# Exploring a minibinder against a Paenibacillus DUF1292 protein

The target is a DUF1292 domain-containing protein from Paenibacillus.

Target sequence: MTQPNVKVLHDLKDSFGNEIILFDEQGESTAYRILAEFEHESLAYAVIQSKELQKEGEVAIFRIVRNEDGAPELETIEDDDEWETVSELYDEMTVPSDLE

Starting minibinder sequence: GSIRVRIELADIDLTEDEAREIVEYVAERMGFAEGSYTWLYGRDANGRWVLEFTVEVPEADEPRTYRRLRRLLLRRLARR

Every structure here, and every verdict on a mutation's effect on binding, comes from computation rather than measurement.

## Helix 2 and the target surface around Trp83

Q: What does p.Arg43Pro + p.Leu72Arg do to the starting design? The binder's Arg43, in strand 2, has no stable target contact, while Leu72 in helix 2 rests against the target's Glu84.

A: Predicted binding is greatly improved, and this candidate becomes the parent, the design that further mutations build on. Arg72 lies against the target's Trp83 and Glu84, forms salt bridges with Glu84, Glu88 and Asp91, and hydrogen-bonds to Ser87. Pro43 makes no contact. A long cation probably suits this acidic patch better than leucine, though the two mutations are not separated here.

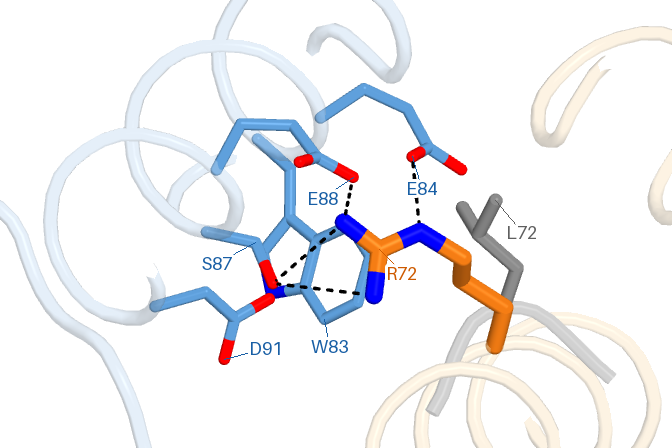
The site of p.Leu72Arg with the target's Trp83, Glu84, Ser87, Glu88 and Asp91, showing the old side chain in gray, the new one in orange and target residues in blue. Here and below, any dashes link polar atoms that lie close in one sampled model; the text goes by what most predictions agree on, which may be fewer bonds.

Q: The binder's Arg76, one helical turn along, forms a salt bridge with the target's Asp80. How does p.Arg76Leu fare?

A: Predicted binding is essentially unchanged, so the parent stays. Leu76 has no lasting contact, but the binder's Tyr25 now engages Asp80 and its Arg29 pairs with Glu84, which may offset the loss.

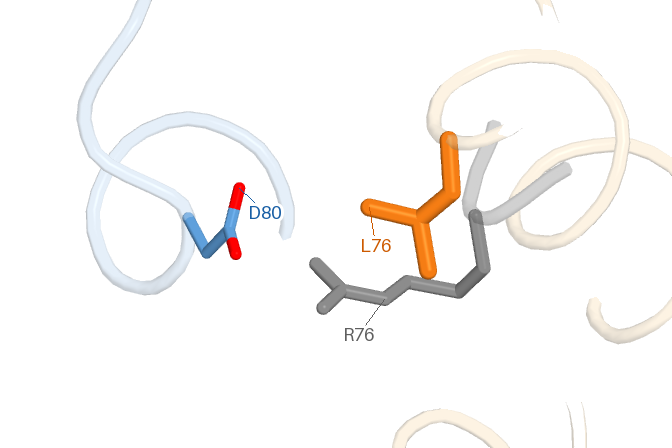
A close view of p.Arg76Leu beside the target's Asp80.

Q: What if the same arginine, with its bridge to Asp80, undergoes p.Arg76Tyr?

A: This candidate scores above the parent and replaces it. Tyr76 packs against the target's Asp80 and hydrogen-bonds to Glu84. The surrounding contacts shift just as they do with leucine, so the advantage probably comes from tyrosine itself, whose ring offers a broad surface and whose hydroxyl can donate to a carboxylate.

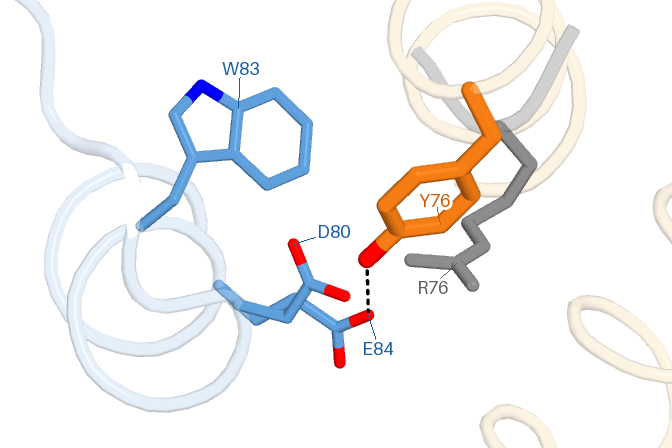
The p.Arg76Tyr site with the target's Asp80, Trp83 and Glu84.

Q: How does p.Tyr25His + p.Arg75Glu compare? Tyr25, in binder helix 1, packs against and hydrogen-bonds to the target's Asp80. Arg75 bridges to Asp80, leans on Trp83 and bonds to the backbone of Ile77 and Glu78.

A: The pair is predicted to destabilize the complex severely and is dropped. His25 keeps the hydrogen bond without the packing, and Glu75 retains only the Trp83 contact. A negative charge near Asp80 is plausibly repelled, but the smaller ring at 25 may share the blame.

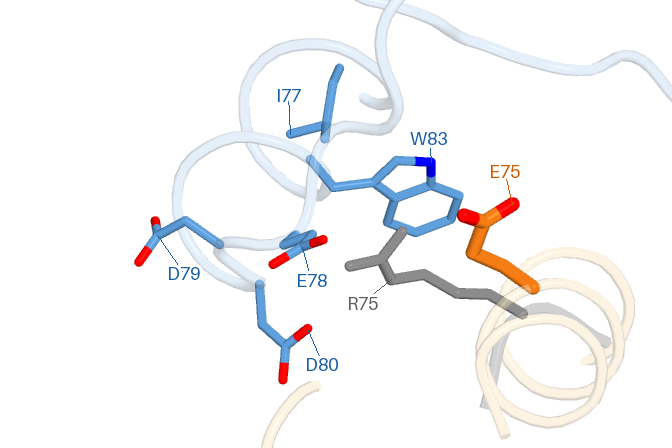
The p.Arg75Glu site with the target's Ile77, Glu78, Asp80 and Trp83.

Q: What about p.Arg75His alone, replacing the same links to Asp80, Trp83 and the target backbone?

A: The candidate scores level with the parent and is not adopted. His75 touches only Trp83, while the binder's Arg71 gains a salt bridge to Glu58. The polar contacts of Arg75 thus look dispensable, and glutamate's loss of them is unlikely to explain the previous result by itself.

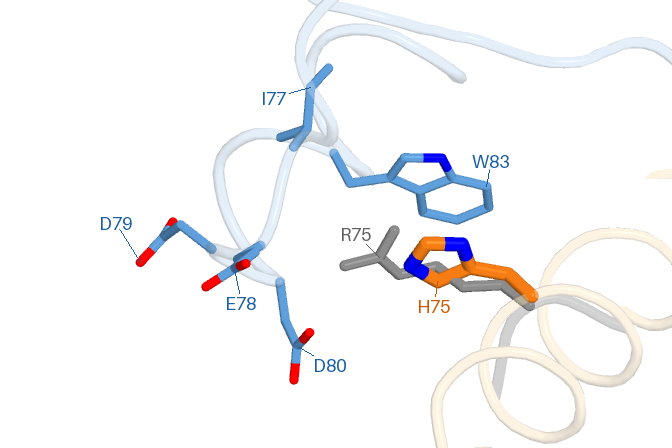
A view of p.Arg75His near the target's Ile77, Glu78, Asp80 and Trp83.

## The binder's loops and the Asp80 end of the interface

Q: Leu14 sits in a binder loop with no persistent target contact. What follows from p.Leu14Val?

A: Predicted binding stays about the same, and the parent is retained. Val14 is also out of contact. The binder's Arg79 picks up interactions with the target's Glu78, to no evident benefit.

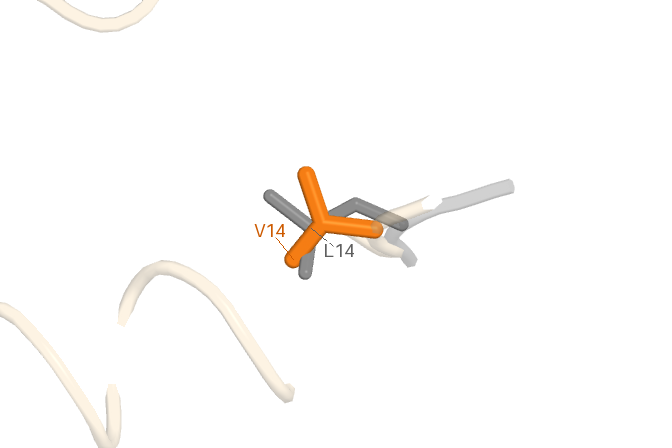
The loop position of p.Leu14Val, with no target residue close enough to draw.

Q: Does p.Ala33Pro, at another binder loop position without target contacts, alter the prediction?

A: Affinity is expected to hold steady, and the mutation is left behind. Proline restricts the backbone, but this loop appears to accept it, and no contact changes.

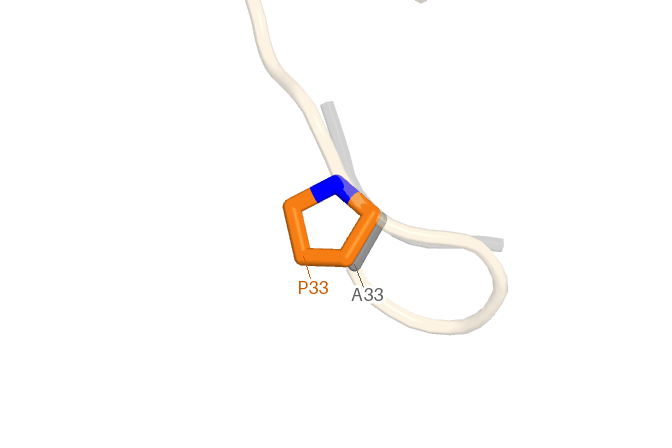
A close-up of p.Ala33Pro, with no target residue in range.

Q: What comes of p.Glu28Arg + p.Arg75His + p.Arg79Lys? Glu28 in binder helix 1 has no stable contact, Arg75 engages the target's Asp80, Trp83 and nearby backbone, and Arg79 bridges to Asp80.

A: The combination is expected to enhance affinity and becomes the new parent. Lys79 keeps the Asp80 bridge, packs against Glu78 and bonds to its backbone. His75 rests on Trp83. Arg28 makes no contact, although reversing its charge may help attract so acidic a target. Since His75 alone was neutral, the gain presumably needs at least one of the other mutations.

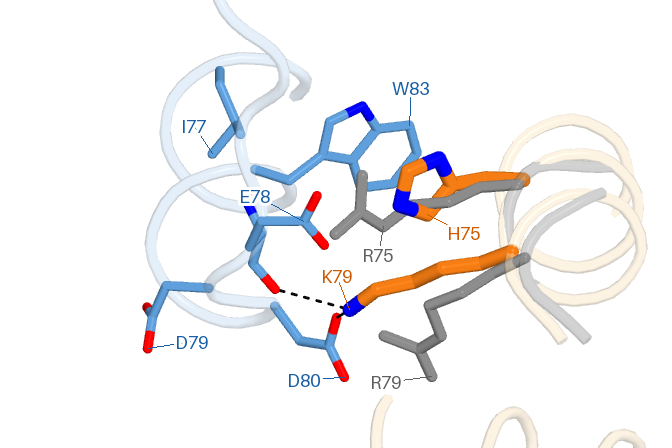
The sites of p.Arg75His + p.Arg79Lys with the target's Ile77, Glu78, Asp80 and Trp83.

Q: The binder's Tyr76 lies against the target's Asp80 and hydrogen-bonds to Glu84. What is the effect of p.Tyr76Met?

A: Predicted binding is sharply reduced, so tyrosine stays. Met76 still touches Asp80 but loses the bond to Glu84, and the binder's Arg64 and Arg68 lose interactions with Glu88. This single mutation suggests that a flexible, nonpolar chain cannot match the ring and hydroxyl.

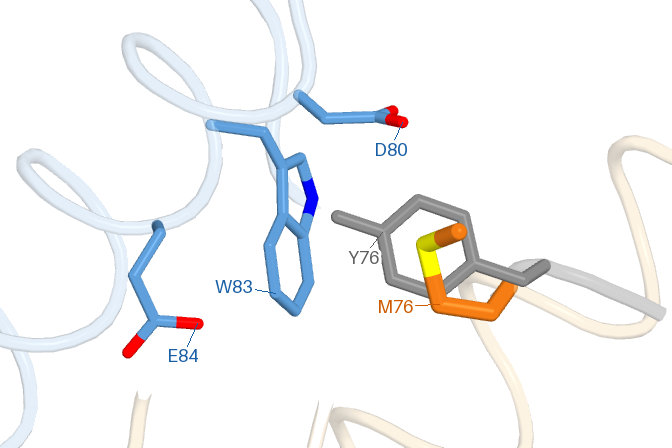
A view of p.Tyr76Met with the target's Asp80, Trp83 and Glu84.

## Helix 1, the strands and their connecting loops

Q: Val23 belongs to binder helix 1 and has no regular contact with the target. What does p.Val23Ala do?

A: It scores about even with the parent and is set aside. Ala23 makes no contact either. The binder's Arg70 gains a bond to the backbone of Glu56, and Arg71 a bridge to Glu58, apparently to little effect.

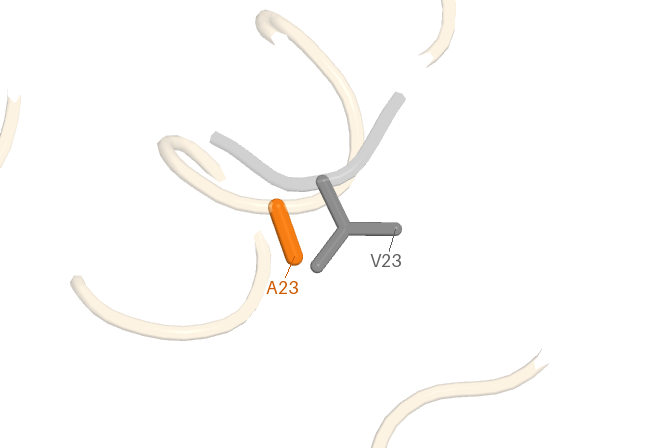
The position of p.Val23Ala, with no target residue near enough to show.

Q: How about p.Ile3Val + p.Asp13Gly + p.Thr54Val? These binder residues lie in strand 1, a loop and strand 3, none with a lasting target contact.

A: The complex is predicted to be about as stable as before, and the parent stands. The new residues remain clear of the target. Valine generally suits strands and glycine suits loops, which may explain the tolerance.

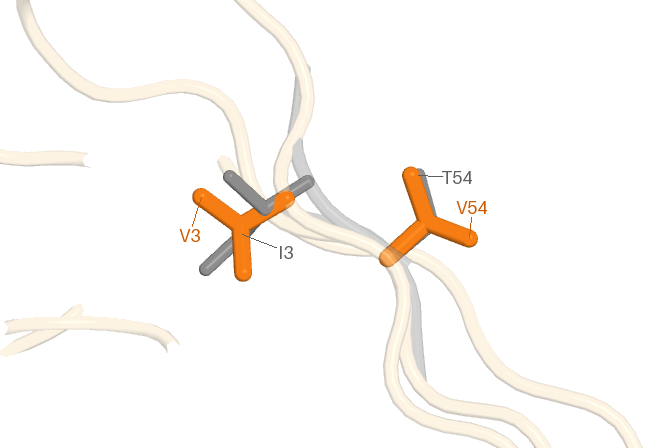
The sites of p.Ile3Val + p.Thr54Val, with no target residue within drawing distance.

Q: Neither Asp13 nor Asn46, both in binder loops, holds a target contact. What happens with p.Asp13Gly + p.Asn46Gln?

A: Predicted binding is unchanged, and neither mutation is kept. Neither new residue engages the target. Evidently, removing a negative charge from the binder does not automatically help.

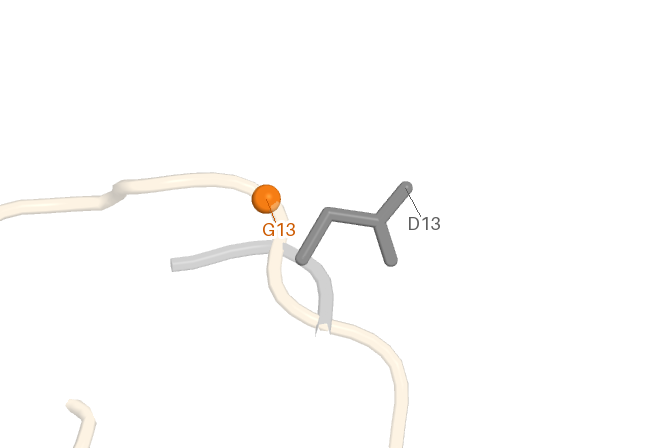
A close-up of p.Asp13Gly, with no target residue nearby.

## The target's helical face from Asp80 to Asp91

Q: What results from p.Arg29Ser + p.Arg71Gln? The binder's Arg29 packs against the target's Asp80 and Glu84 and bridges to Asp81 and Glu84. Arg71 lies on Trp83, hydrogen-bonds to Ser87 and bridges to Asp91.

A: This candidate scores far below the parent and is discarded. Ser29 only grazes Glu84, and Gln71 keeps just the Trp83 contact. Shorter, neutral side chains probably lack the reach and charge these carboxylates favor, though each mutation's share is unknown.

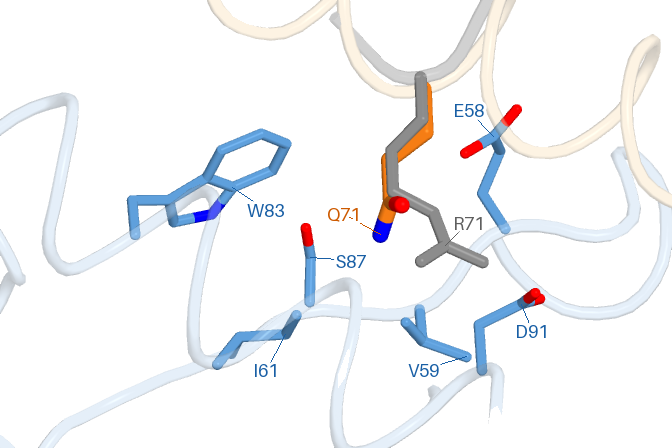
The p.Arg71Gln site with the target's Glu58, Trp83, Ser87 and Asp91.

Q: What does p.Arg68Phe + p.Arg70Tyr + p.Arg71Tyr bring to helix 2? Arg68 packs against and bridges to the target's Glu88, Arg70 pairs with Glu56 and Glu58, and Arg71 engages Trp83, Ser87 and Asp91.

A: Affinity is expected to fall steeply, so the arginines remain. Phe68 rests on Glu88 and Asp91, Tyr70 bonds to the backbone of Glu56, and Tyr71 merely brushes Gly57 and Trp83. The binder's Arg72 also slips off Trp83. Taken together, these rings seem poor replacements for salt bridges, despite tyrosine's fit at 76.

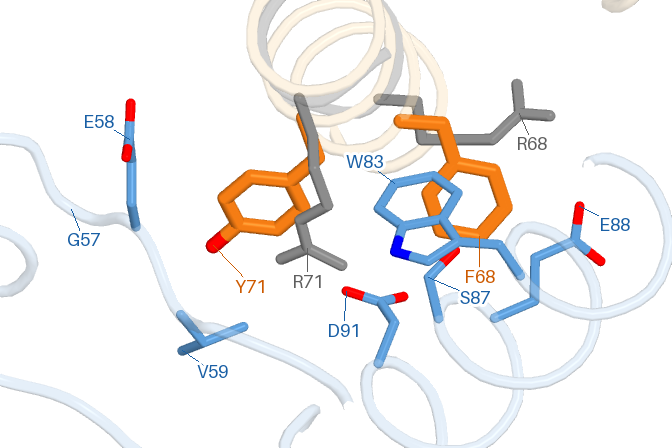
The sites of p.Arg71Tyr + p.Arg68Phe with the target's Gly57, Trp83, Glu88 and Asp91.

Q: How does p.Glu34Pro + p.Pro43Arg + p.Glu59Pro compare? The old binder residues, in a loop, strand 2 and helix 2, make no stable target contacts.

A: Predicted binding is comparable to the parent's, and the set is not taken forward. None of the replacements engages the target. Restoring Arg43 at no apparent cost hints that Arg72 drove the first candidate's gain, although the accompanying prolines could mask an effect.

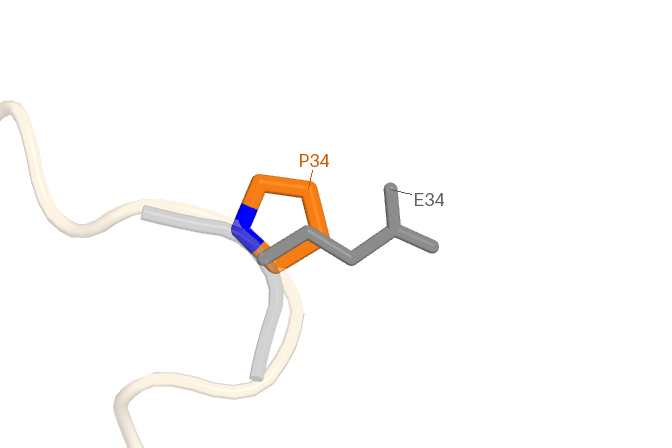
The loop position of p.Glu34Pro, with no target residue close enough to appear.

Q: The binder's Arg68 packs and pairs with the target's Glu88, and His75 leans on Trp83. What does p.Arg68Ile + p.His75Ala do?

A: It is predicted to destabilize the complex strongly and is rejected. Ile68 loses Glu88 and scarcely reaches Asp91, while Ala75 still touches Trp83. The missing salt bridge is a likely cause, but shrinking residue 75 may also matter.

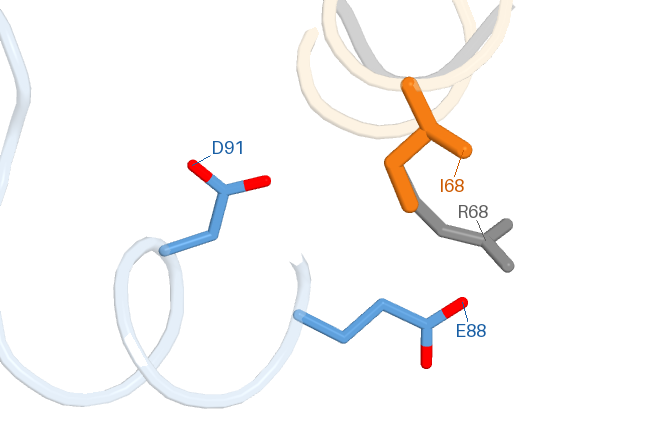
A view of p.Arg68Ile beside the target's Glu88 and Asp91.

Q: Back in a binder loop, Ile12 has no sustained target contact. How does p.Ile12Pro fare?

A: It scores much like the parent, which is kept. Pro12 stays off the target and the interface is undisturbed, so this loop also seems to tolerate proline.

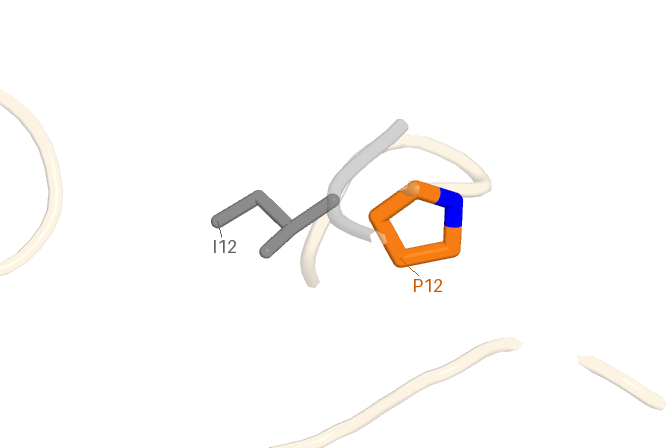
A close-up of p.Ile12Pro, with no target residue in range.

Q: What is the outcome of p.Arg67Ala + p.Tyr76Val? The binder's Arg67 bridges to the target's Asp91, and Tyr76 contacts Asp80 and Glu84.

A: Predicted binding is heavily reduced, and the parent stays. Neither Ala67 nor Val76 holds a target contact, and new interactions from the binder's Arg70, Arg71 and His75 do not make up the difference. Losing tyrosine is probably costly, as with methionine, and valine also favors helices poorly. The part played by Ala67 is unresolved.

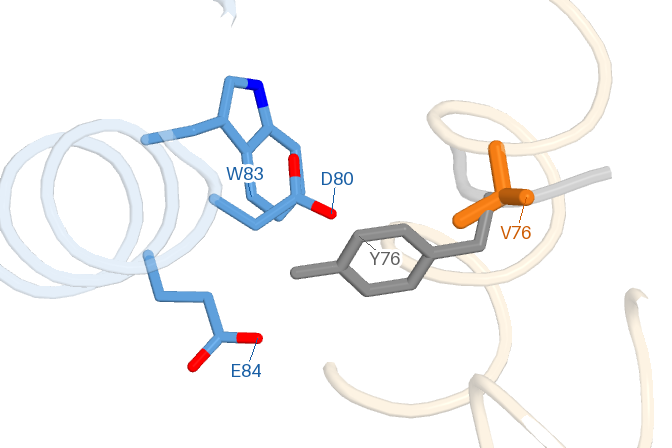
The p.Tyr76Val site with the target's Asp80, Trp83 and Glu84.

## The whole interface

The best design carries p.Glu28Arg + p.Arg43Pro + p.Leu72Arg + p.Arg75His + p.Arg76Tyr + p.Arg79Lys. It scores far above the starting design, and its interface is predicted with confidence.

Final sequence: GSIRVRIELADIDLTEDEAREIVEYVARRMGFAEGSYTWLYGPDANGRWVLEFTVEVPEADEPRTYRRLRRRLLHYLAKR

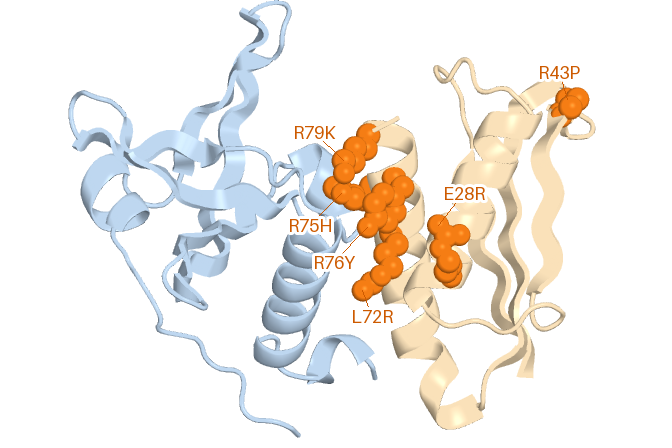
The final complex, with the target in pale blue, the binder in pale orange and side chains that differ from the start as orange spheres.

For this acidic surface surrounding Trp83, the predictions favor long, positive side chains. Binder helix 2 supplies most of them: Arg64 and Arg68 for Glu88, Arg67 and Arg71 for Asp91, Arg70 for Glu56 and Glu58, Arg72 for Glu84 and Glu88, and Lys79 for Asp80. Arg71 and Arg72 also cover Trp83, while Leu74 rests on Glu58. From helix 1, Arg29 reaches Asp81 and Glu84, and Tyr25 meets Asp80.

Charge is not preferred everywhere. Position 76 favors tyrosine, which combines packing with a hydrogen bond, and position 75 accepts histidine or arginine against Trp83.

The predictions argue against aliphatic replacements for Tyr76. They also disfavor glutamate at 75 and neutral residues in place of the arginines at 29, 67, 68, 70 and 71, though those were tried only in combinations. Mutations confined to positions away from the target leave predicted binding much as it was.